# A nanobody against a DinB family protein

The target is a DinB family protein from a candidate division NC10 bacterium. The binder is a 125-residue nanobody (VHH), numbered sequentially along its chain rather than by an antibody scheme.

Target sequence: MTDPARIQRDMKGTASYLGQVRRQGALRVQAATPALLKRAIAGLGRAALTRRPALGKWSLQEIVCHLADVEVVTGWRYRMILAQSGSPLTAFDQDRWASETNYRRQDPKVALETFAALRRRHLALIRQTPRTAWSRFGIHQERGRVTFRDLVEWEAAHDLNHLAQVTRLRRLLASSRRTRKR

Starting nanobody: QVQLVESGGGSVQAGGSLRLSCAASGSTSSIFALGWFRQAPGKEREGVAALFKKTGYTYYADSVKGRFTVSLDNAKNTVYLQMNSLKPEDTALYYCAADGIGFSGRLSVNNYQYWGQGTQVTVSA

In silico complex, binder last:
């Protein structure tokens, strides 16, 4: 007889990044991300950091810049939600930010430092936030109602998505080095 | 896991129309947005249209506004792209994509996690 709990566990084994966040803990994921990014870019020269794996896909440098800018946006949203529940949450164009602020020409070390510093401050903010405030929300044009809880979990899922992208890029870079050295 | 299968591609004369379909299966309750992307030979993959499931909000690349319409049949988990007034520059491999994080940007290739195999659209002058 098929065990319903086992069926549910098998389906959860293919779960989204949000499913992984809920199993691992959003704060644990968010706290680990800066060190993982630092390791991923450590010792890489400009050519490796700026190499795009395909047309239209971001390099390691662009991903780090993107995460730093998302952390700025998310930090603003945390404060808007906590200070004034029901606040509008402005959408932004991630690709236009990347191109118009020239991520390819930015300093990835500065971007990583920015991300790490803001993330430390945001983790402290989240930890001190009373549970009764976690249902406060903002209104996002594309997403609708977004609670503080949603934002904390979604930021962690966003980390996991880009960490996976970083891991795939590192594998491609390692493969190219072996071919080039021959 | 989410699987996406595109269909409806083909060849048409300039000024013609095509309707693309993308059937989503698997963990579809975790999908926050569905998008259409395209890639012409030697060009970057670019966003064409996106639809956000919860709100029904849509977003279009400037090059297709007024000509293309994205829509969703929630019951079938199928997103459509109606392409009217087709031009030769619309010739490309068209991909369906899904955002399973809920934080992904509108037409950002870098923030969509699930991708179909693509369906070819060819528009003759």
């Amino acid at each position: 007889m098929t065990d319903p709990a086992r069926i549910q566990r098998d389906m959860k084994g293919t779960a989204s990044y949000l499913g992984q966040v809920r199993r691992q803990g959003a704060l644990r994921v968010q706290a680990a991300t800066p060190a993982l990014l630092k390791r991923a870019i450590a010792g890489l020269g400009r050519a490796a950091l700026t190499r795009r794996p395909a047309l239209g896909k971001w390099s390691l440098q662009e991903i780090v810049c993107h995460l730093a800018d998302v952390e700025v946006v998310t930090g603003w949203r945390y404060r808007m939600i906590l200070a004034q529940s029901g606040s509008p949450l402005t959408a932004f164009d991630q690709d236009r930010w990347a191109s118009e602020t020239n991520y390819r020409r930015q300093d990835p070390k500065v971007a990583l430092e920015t991300f790490a510093a803001l993330r430390r401050r945001h983790l402290a903010l989240i930890r001190q936030t009373p549970r009764t405030a976690w249902s406060r929300f903002g209104i996002h044009q594309e997403r609708g109602r977004v609670t503080f809880r949603d934002l904390v979990e979604w930021e962690a899922a966003h980390d996991l998505n880009h960490l996976a992208q970083v891991t795939r890029l590192r594998r491609l870079l390692a493969s190219s080095r072996r071919t080039r050295k021959r | 896991q989410v699987q996406l299968v595109e269909s409806g591609g083909g060849s048409v004369q300039a000024g013609g129309s095509l309707r693309l379909s993308c059937a989503a299966s698997g963990s579809t309750s975790s999908i926050f947005a569905l998008g259409w992307f395209r890639q012409a030979p030697g060009k970057e993959r670019e966003g064409v249209a996106a639809l956000f499931k919860k709100t029904g909000y849509t977003y279009y690349a400037d090059s297709v506004k007024g000509r293309f319409t994205v829509s969703l049949d929630n019951a079938k988990n199928t997103v459509y792209l109606q392409m009217n007034s087709l031009k030769p520059e619309d010739t490309a491999l068209y991909y369906c994509a899904a955002d399973g994080i809920g934080f992904s940007g509108r037409l950002s290739v870098n923030n969509y996690q699930y991708w179909g195999q693509g369906t070819q659209v060819t528009v003759s002058a």

The site combines helical target residues, including Tyr17, Gln94, Trp154, His158 and Asn161, with a stretch from Gln141 to Arg143 and a loop around Trp58. The starting nanobody meets it mainly through CDR3, helped by CDR2, CDR1 and the framework.

All structures here are computed, as is every judgment that a substitution strengthens, weakens or preserves binding. Each mutant is built on the best design so far and compared with it. Substituted residues belong to the binder, and the partners they contact belong to the target.

## Asn111 to Tyr

Asn111, in CDR3, hydrogen-bonds to Gln94. The Tyr mutant's predicted affinity is higher than that of the starting design, and it is carried forward.

Tyr111 packs against Trp58, His66, Gln94, His158 and His162, and hydrogen-bonds to His66 and His158. The longer side chain probably helps by reaching a histidine cluster that Asn falls short of.

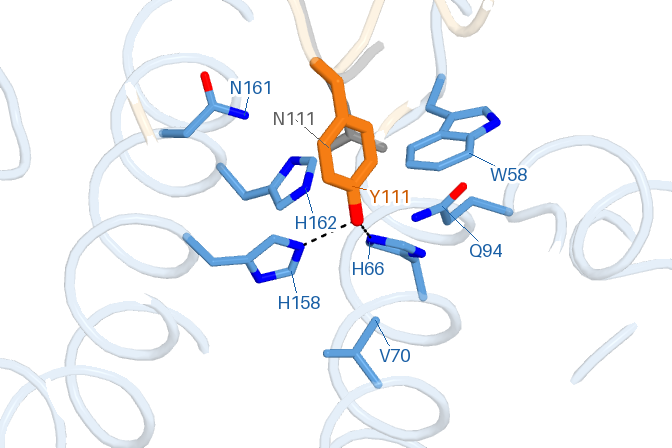
Asn111 to Tyr near target His66, Gln94, His158 and His162, with the old side chain gray, the new one orange and target residues blue. Throughout, dashed lines are the polar contacts of just the one model drawn; the description keeps to bonds found in a majority of the models.

## Phe103 to Tyr and Asn110 to Glu

In CDR3, Phe103 rests on Val70 and His158, while Asn110 hydrogen-bonds to Trp58, Asn161 and Gln165. Together the substitutions are predicted to favor binding, and both are kept.

Tyr103 preserves the ring's packing and adds a hydrogen bond to Thr74. Glu110 gives up Trp58 but forms a salt bridge with Arg168. Either substitution could account for the gain.

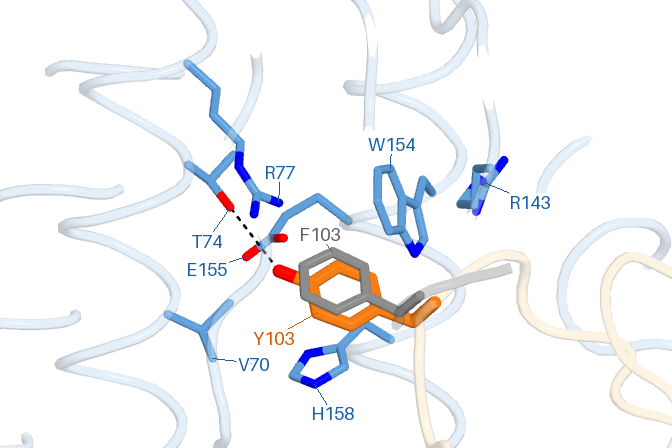
Phe103 to Tyr near target Val70, Thr74 and His158.

## Ile101 to Thr and Tyr103 to Leu

Ile101, in CDR3, packs against Tyr17, Ala157 and Asn161. Tyr103 contacts Val70, Thr74 and His158. This mutant is expected to lose much affinity and is dropped.

The nanobody shifts on the target, leaving Thr101 against Thr14 and Leu103 against His158 and Asn161. Shrinking both side chains plausibly removes the packing that seats CDR3.

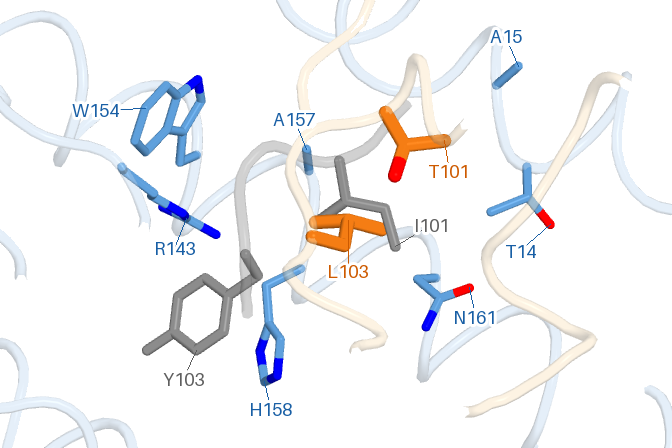
Ile101 to Thr and Tyr103 to Leu near target Thr14, Ala157, His158 and Asn161.

## Lys54 to Arg and Tyr111 to Arg

Lys54, in CDR2, only grazes Arg143 and Arg145. Tyr111 by now hydrogen-bonds to His66, Gln94, His158 and His162. The predicted advantage goes to the best design so far, which stays.

Arg54 packs on Arg143 and bonds to the Arg145 backbone. Arg111 retains the hydrogen-bond partners of Tyr but loses most of its packing. A positive charge may suit the histidines poorly, though Arg54 could equally be responsible.

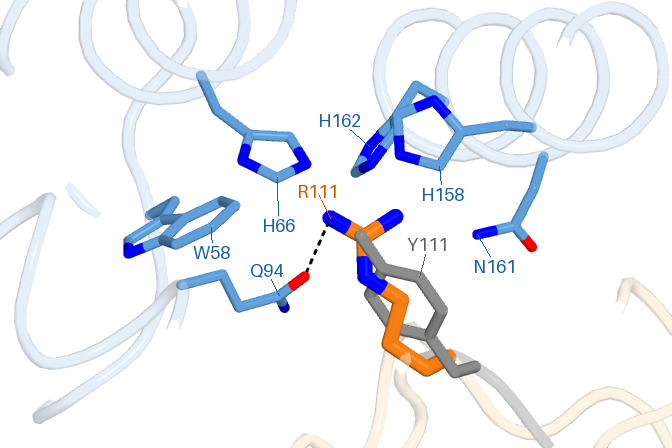
Tyr111 to Arg near target His66, Gln94, His158 and His162.

## Tyr111 to Glu

Tyr111, which both packs and hydrogen-bonds around Gln94 and the histidines, is now replaced alone. Glu appears roughly neutral for predicted binding, so Tyr stays.

Glu111 bonds to the same partners but packs only on Gln94. This suggests that reaching the histidines with a suitable polar group matters more than having a ring.

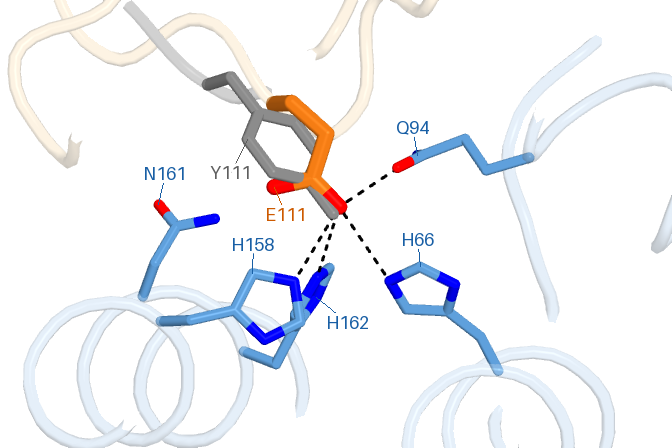
Tyr111 to Glu near target His66, Gln94, His158 and His162.

## Thr55 to Asn and Gln113 to Val

Thr55, in CDR2, bonds to the Glu142 backbone and packs on Glu142 and Arg143. Gln113, in CDR3, hydrogen-bonds to Ala15 and Tyr17. Introducing the pair sharply lowers predicted affinity, and neither is kept.

Asn55 adds a bond to the Gln141 backbone but leaves Arg143. Val113 merely packs against Thr14 and Ala15, since its side chain cannot hydrogen-bond. Either loss could contribute.

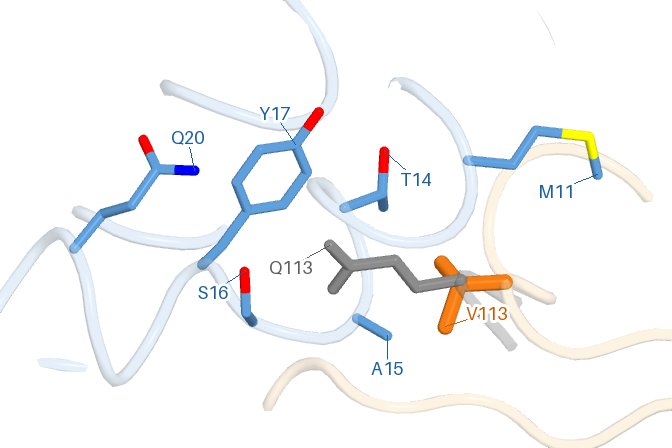
Gln113 to Val near target Thr14, Ala15, Ser16 and Tyr17.

## Thr55 to Gln and Ser104 to Gln

Thr55 bonds to the Glu142 backbone, while Ser104, in CDR3, has no stable partner. The mutant's computed affinity is far below that of the best design so far, and it is set aside.

Gln55 packs along Glu142 to Gly144 without the backbone bond, and Gln104 bonds to the Phe92 backbone. Compact Thr may fit this stretch better than either amide, although neither is tested alone.

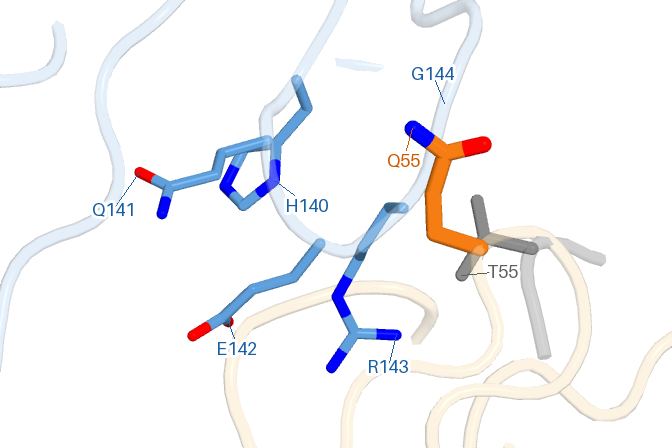
Thr55 to Gln near target Glu142, Arg143 and Gly144.

## Asp99 to Gln

Asp99, in CDR3, makes no lasting contact with the target. The substitution has an essentially neutral influence on predicted binding and is not adopted here.

Gln99 finds no partner either. Binder Glu110 loses its salt bridge to Arg168 at no evident cost, so that bridge may be dispensable.

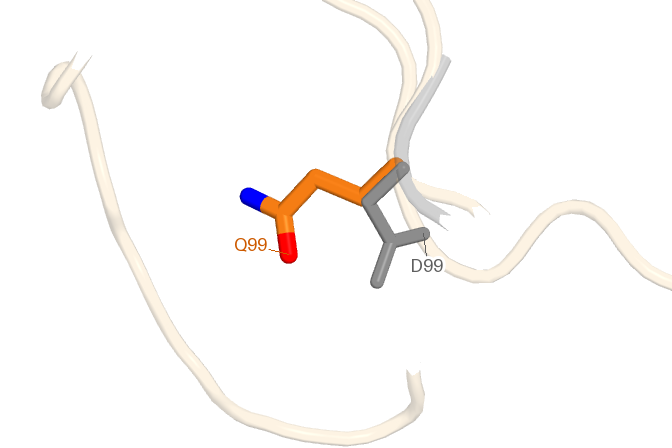
Asp99 to Gln, with no target residue close enough to draw.

## Val109 to Pro and Tyr111 to Asn

Val109, in CDR3, just brushes Lys57, and Tyr111 engages Gln94 and the histidines. The mutant is expected to lose a great deal of affinity and is discarded.

Pro109 has no steady contact, and Asn111 reaches only Gln94. Losing the histidines is a likely cause, consistent with the first mutant, but proline may also strain the loop.

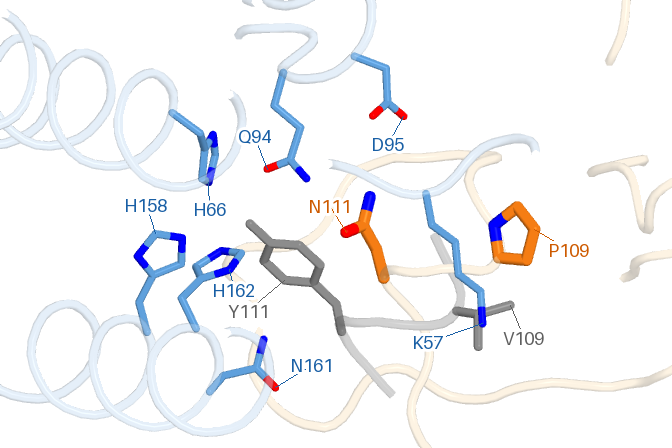
Val109 to Pro and Tyr111 to Asn near target Lys57, His66, Gln94, His158 and His162.

## Gly102 to Ser

Gly102, in CDR3, hydrogen-bonds through its backbone to Arg143. The predicted comparison is about a tie, so Gly remains.

Ser102 keeps that bond and also packs against and bonds to Trp154, while binder Phe32 loses touch with Leu18. There seems to be room for a small, neutral side chain.

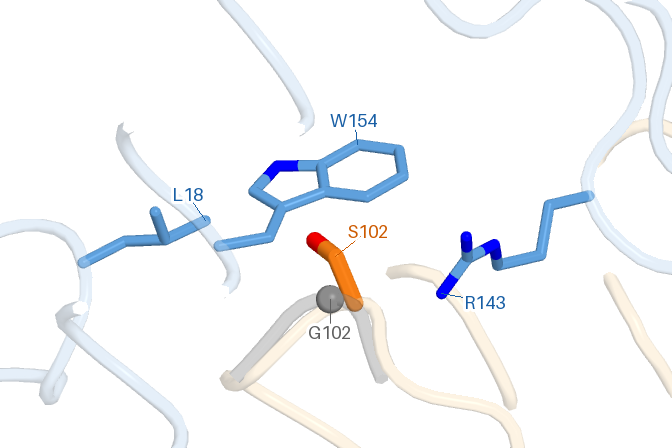
Gly102 to Ser near target Leu18, Arg143 and Trp154.

## Gly102 to Asp

The same glycine, with its backbone bond to Arg143, now becomes Asp. This appears to compromise predicted binding severely, and Gly again remains.

The nanobody changes position, and Asp102 lies against Thr14 and Trp154 without the Arg143 bond. A larger, charged group probably cannot fit where Ser does.

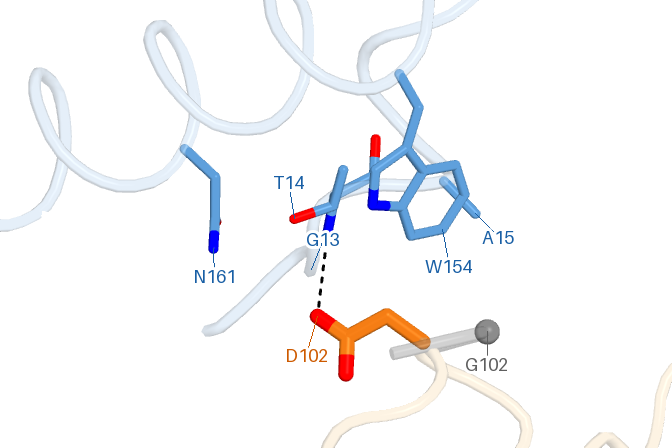
Gly102 to Asp near target Thr14 and Trp154, with the old binder laid onto the new pose.

## Asp99 to Gln and Tyr111 to Glu

Asp99 has no target partner, and Tyr111 bonds to Gln94 and the histidines. Introducing both substitutions raises predicted affinity, making this the best design so far.

Gln99 still has no steady contact, and Glu111 keeps the hydrogen bonds of Tyr. Binder Tyr103 gains a bond to Gln94. Each substitution alone is about neutral, and the contacts do not clearly explain the joint gain. One possibility is that removing the charge at 99 offsets the one added at 111.

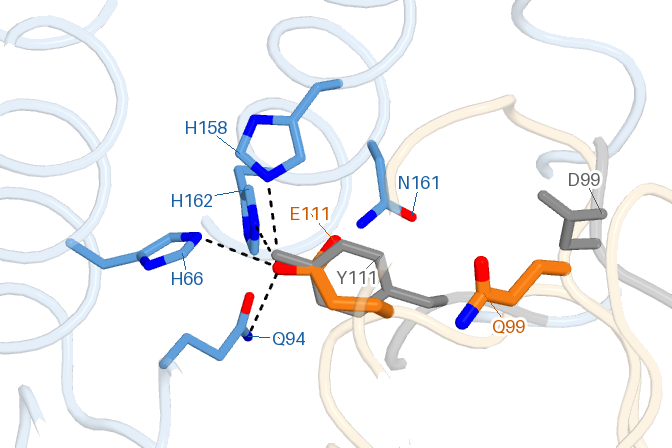
Asp99 to Gln and Tyr111 to Glu, with target His66, Gln94, His158 and His162.

## Tyr57 to Phe and Ile101 to Val

Tyr57, in CDR2, packs on Gln141 and Glu142 and hydrogen-bonds to Gln141. Ile101 now sits against Tyr17, Ala157 and His158. The mutant's modelled affinity is lower, and it is not kept.

Both new residues keep their packing partners, but Phe57 lacks the hydroxyl for the Gln141 bond, and Val101 is smaller. Either trimming could loosen the fit.

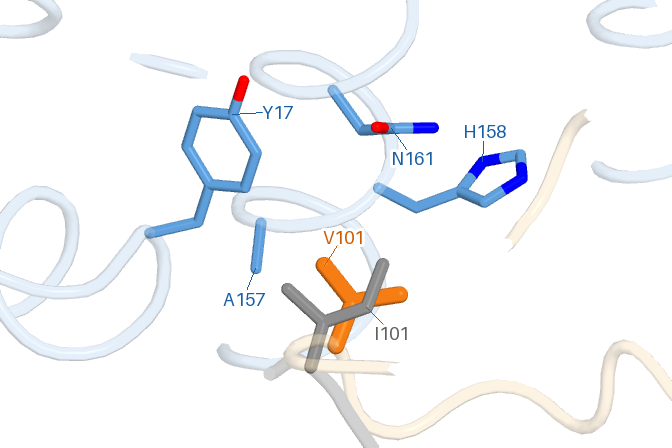
Ile101 to Val near target Tyr17, Ala157 and His158.

## Ile101 to Phe

Ile101, packed against Tyr17, Ala157 and His158, is changed alone. Phe is predicted to strongly disfavor binding, so Ile stays.

Phe101 loses Tyr17 and contacts Leu18, Ala157, His158 and Asn161. Since the mutants carrying Thr and Val also fare worse, this spot probably calls for the size and shape of Ile rather than hydrophobicity alone.

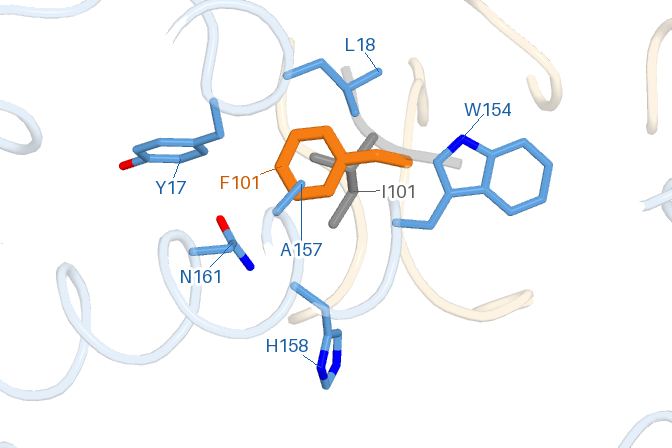
Ile101 to Phe near target Tyr17, Leu18, Ala157 and His158.

## Phe32 to Leu and Ser104 to Asp

Phe32, in CDR1, packs on Leu18 and Trp154. Ser104 now bonds to Glu142 and rests on Arg143. The mutant is expected to lose affinity and is dropped.

Leu32 makes no stable contact. Asp104 trades the partners of Ser for a salt bridge with Arg77 and bonds to Phe92 and His140. These may fail to offset the lost aromatic packing, or may themselves be a poor exchange.

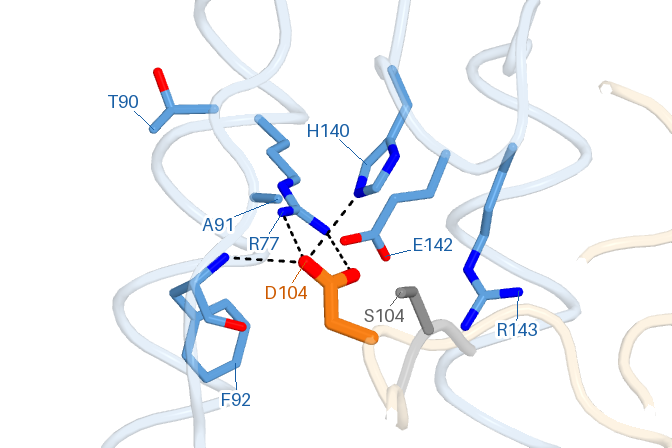
Ser104 to Asp near target Arg77, Phe92, His140 and Glu142.

## Phe32 to Leu and Tyr59 to Leu

Phe32 lies against Leu18 and Trp154, while Tyr59, in CDR2, hardly reaches Asp93. The best design so far holds a large predicted advantage and stays.

The binding pose moves, with Leu32 against Arg143 and Leu59 skimming Glu142. Both Leu32 mutants lose the Leu18 and Trp154 packing, which suggests the ring matters, though Tyr59 may also support the pose.

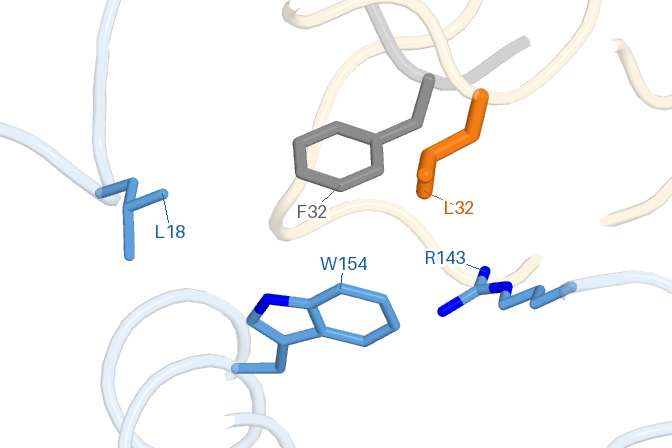
Phe32 to Leu near target Leu18, Arg143 and Trp154.

## Tyr57 to Asn

Tyr57 packs on Gln141 and Glu142 and bonds to Gln141. In the predictions, Asn appears to weaken binding greatly, and it is not adopted.

Asn57 bonds to the Gln141 backbone but loses the packing. The milder drop in the mutant carrying Phe57 suggests that the ring supplies much of this position's value.

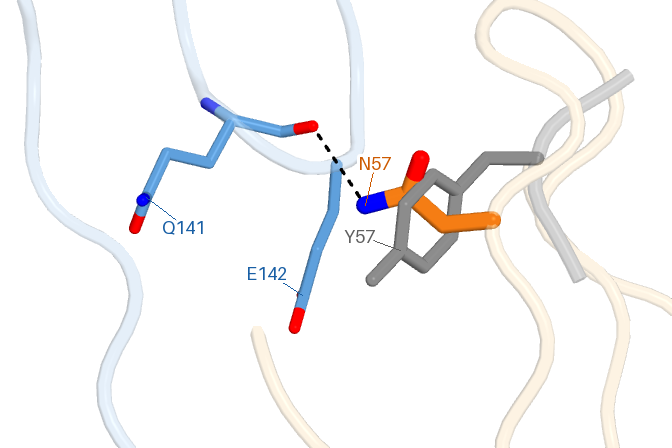
Tyr57 to Asn near target Gln141 and Glu142.

## Phe32 to Tyr and Tyr59 to Phe

Phe32 contacts Leu18 and Trp154, and Tyr59 sits at the fringe near Asp93. Introducing these substitutions lowers predicted affinity by a wide margin, and neither is kept.

Tyr32 holds Trp154 but exchanges Leu18 for Arg143, and binder Ile101 loses Tyr17. Phe59 remains peripheral. A hydroxyl may be unwelcome beside nonpolar Leu18, but an effect of Phe59 cannot be excluded.

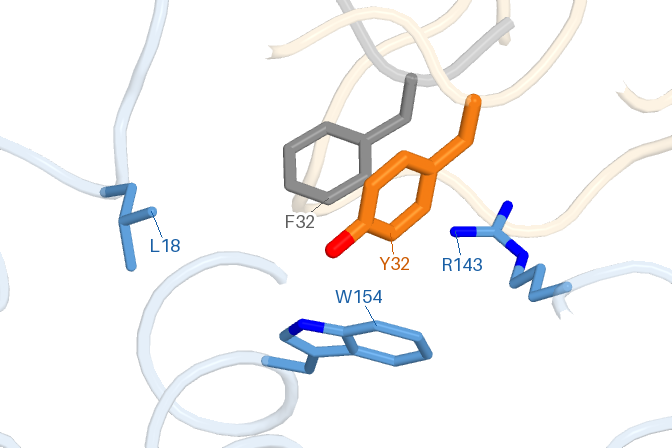
Phe32 to Tyr near target Leu18, Arg143 and Trp154.

## The best design overall

The best design carries Asp99 to Gln, Phe103 to Tyr, Asn110 to Glu and Asn111 to Glu, all in CDR3. It is predicted to bind far better than the starting nanobody, and its interface is modelled with confidence.

Final sequence: QVQLVESGGGSVQAGGSLRLSCAASGSTSSIFALGWFRQAPGKEREGVAALFKKTGYTYYADSVKGRFTVSLDNAKNTVYLQMNSLKPEDTALYYCAAQGIGYSGRLSVEEYQYWGQGTQVTVSA

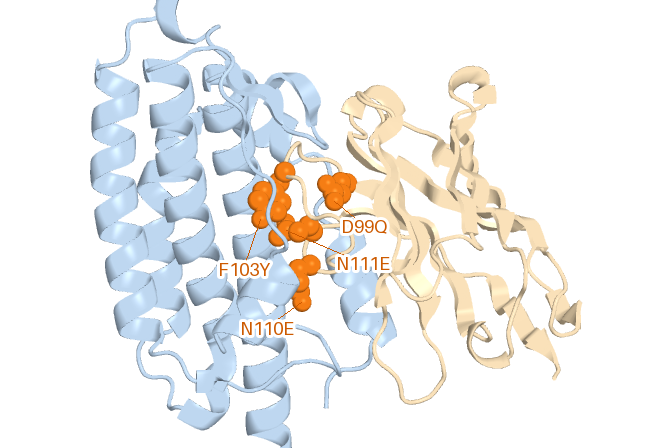
The final complex, with the target pale blue, the binder pale orange and side chains that differ from the start as orange spheres.

## What this target wants from a binder

The predictions favor a side chain at binder position 111 long enough to hydrogen-bond with target His66, Gln94, His158 and His162. Tyr and Glu both serve, and Glu does best when paired with Gln99.

They also favor Ile101 against Tyr17 and Ala157, an aromatic residue at 103 against Val70 and His158, and Tyr57 against Gln141 and Glu142. Position 102 suits Gly or Ser, with its backbone bonded to Arg143.

Binder Phe32, Thr55, Ser104 and Gln113 look worth preserving, although they are only changed in pairs. Glu110, also introduced in a pair, ends up forming a salt bridge with target Lys57.

The predictions argue against Asn at binder positions 57 or 111, Phe at 101 and Asp at 102, and less certainly against Arg at 111 or smaller residues at 101 and 103. New contacts alone are a poor guide, since several mutants gain them and are still predicted to bind more weakly.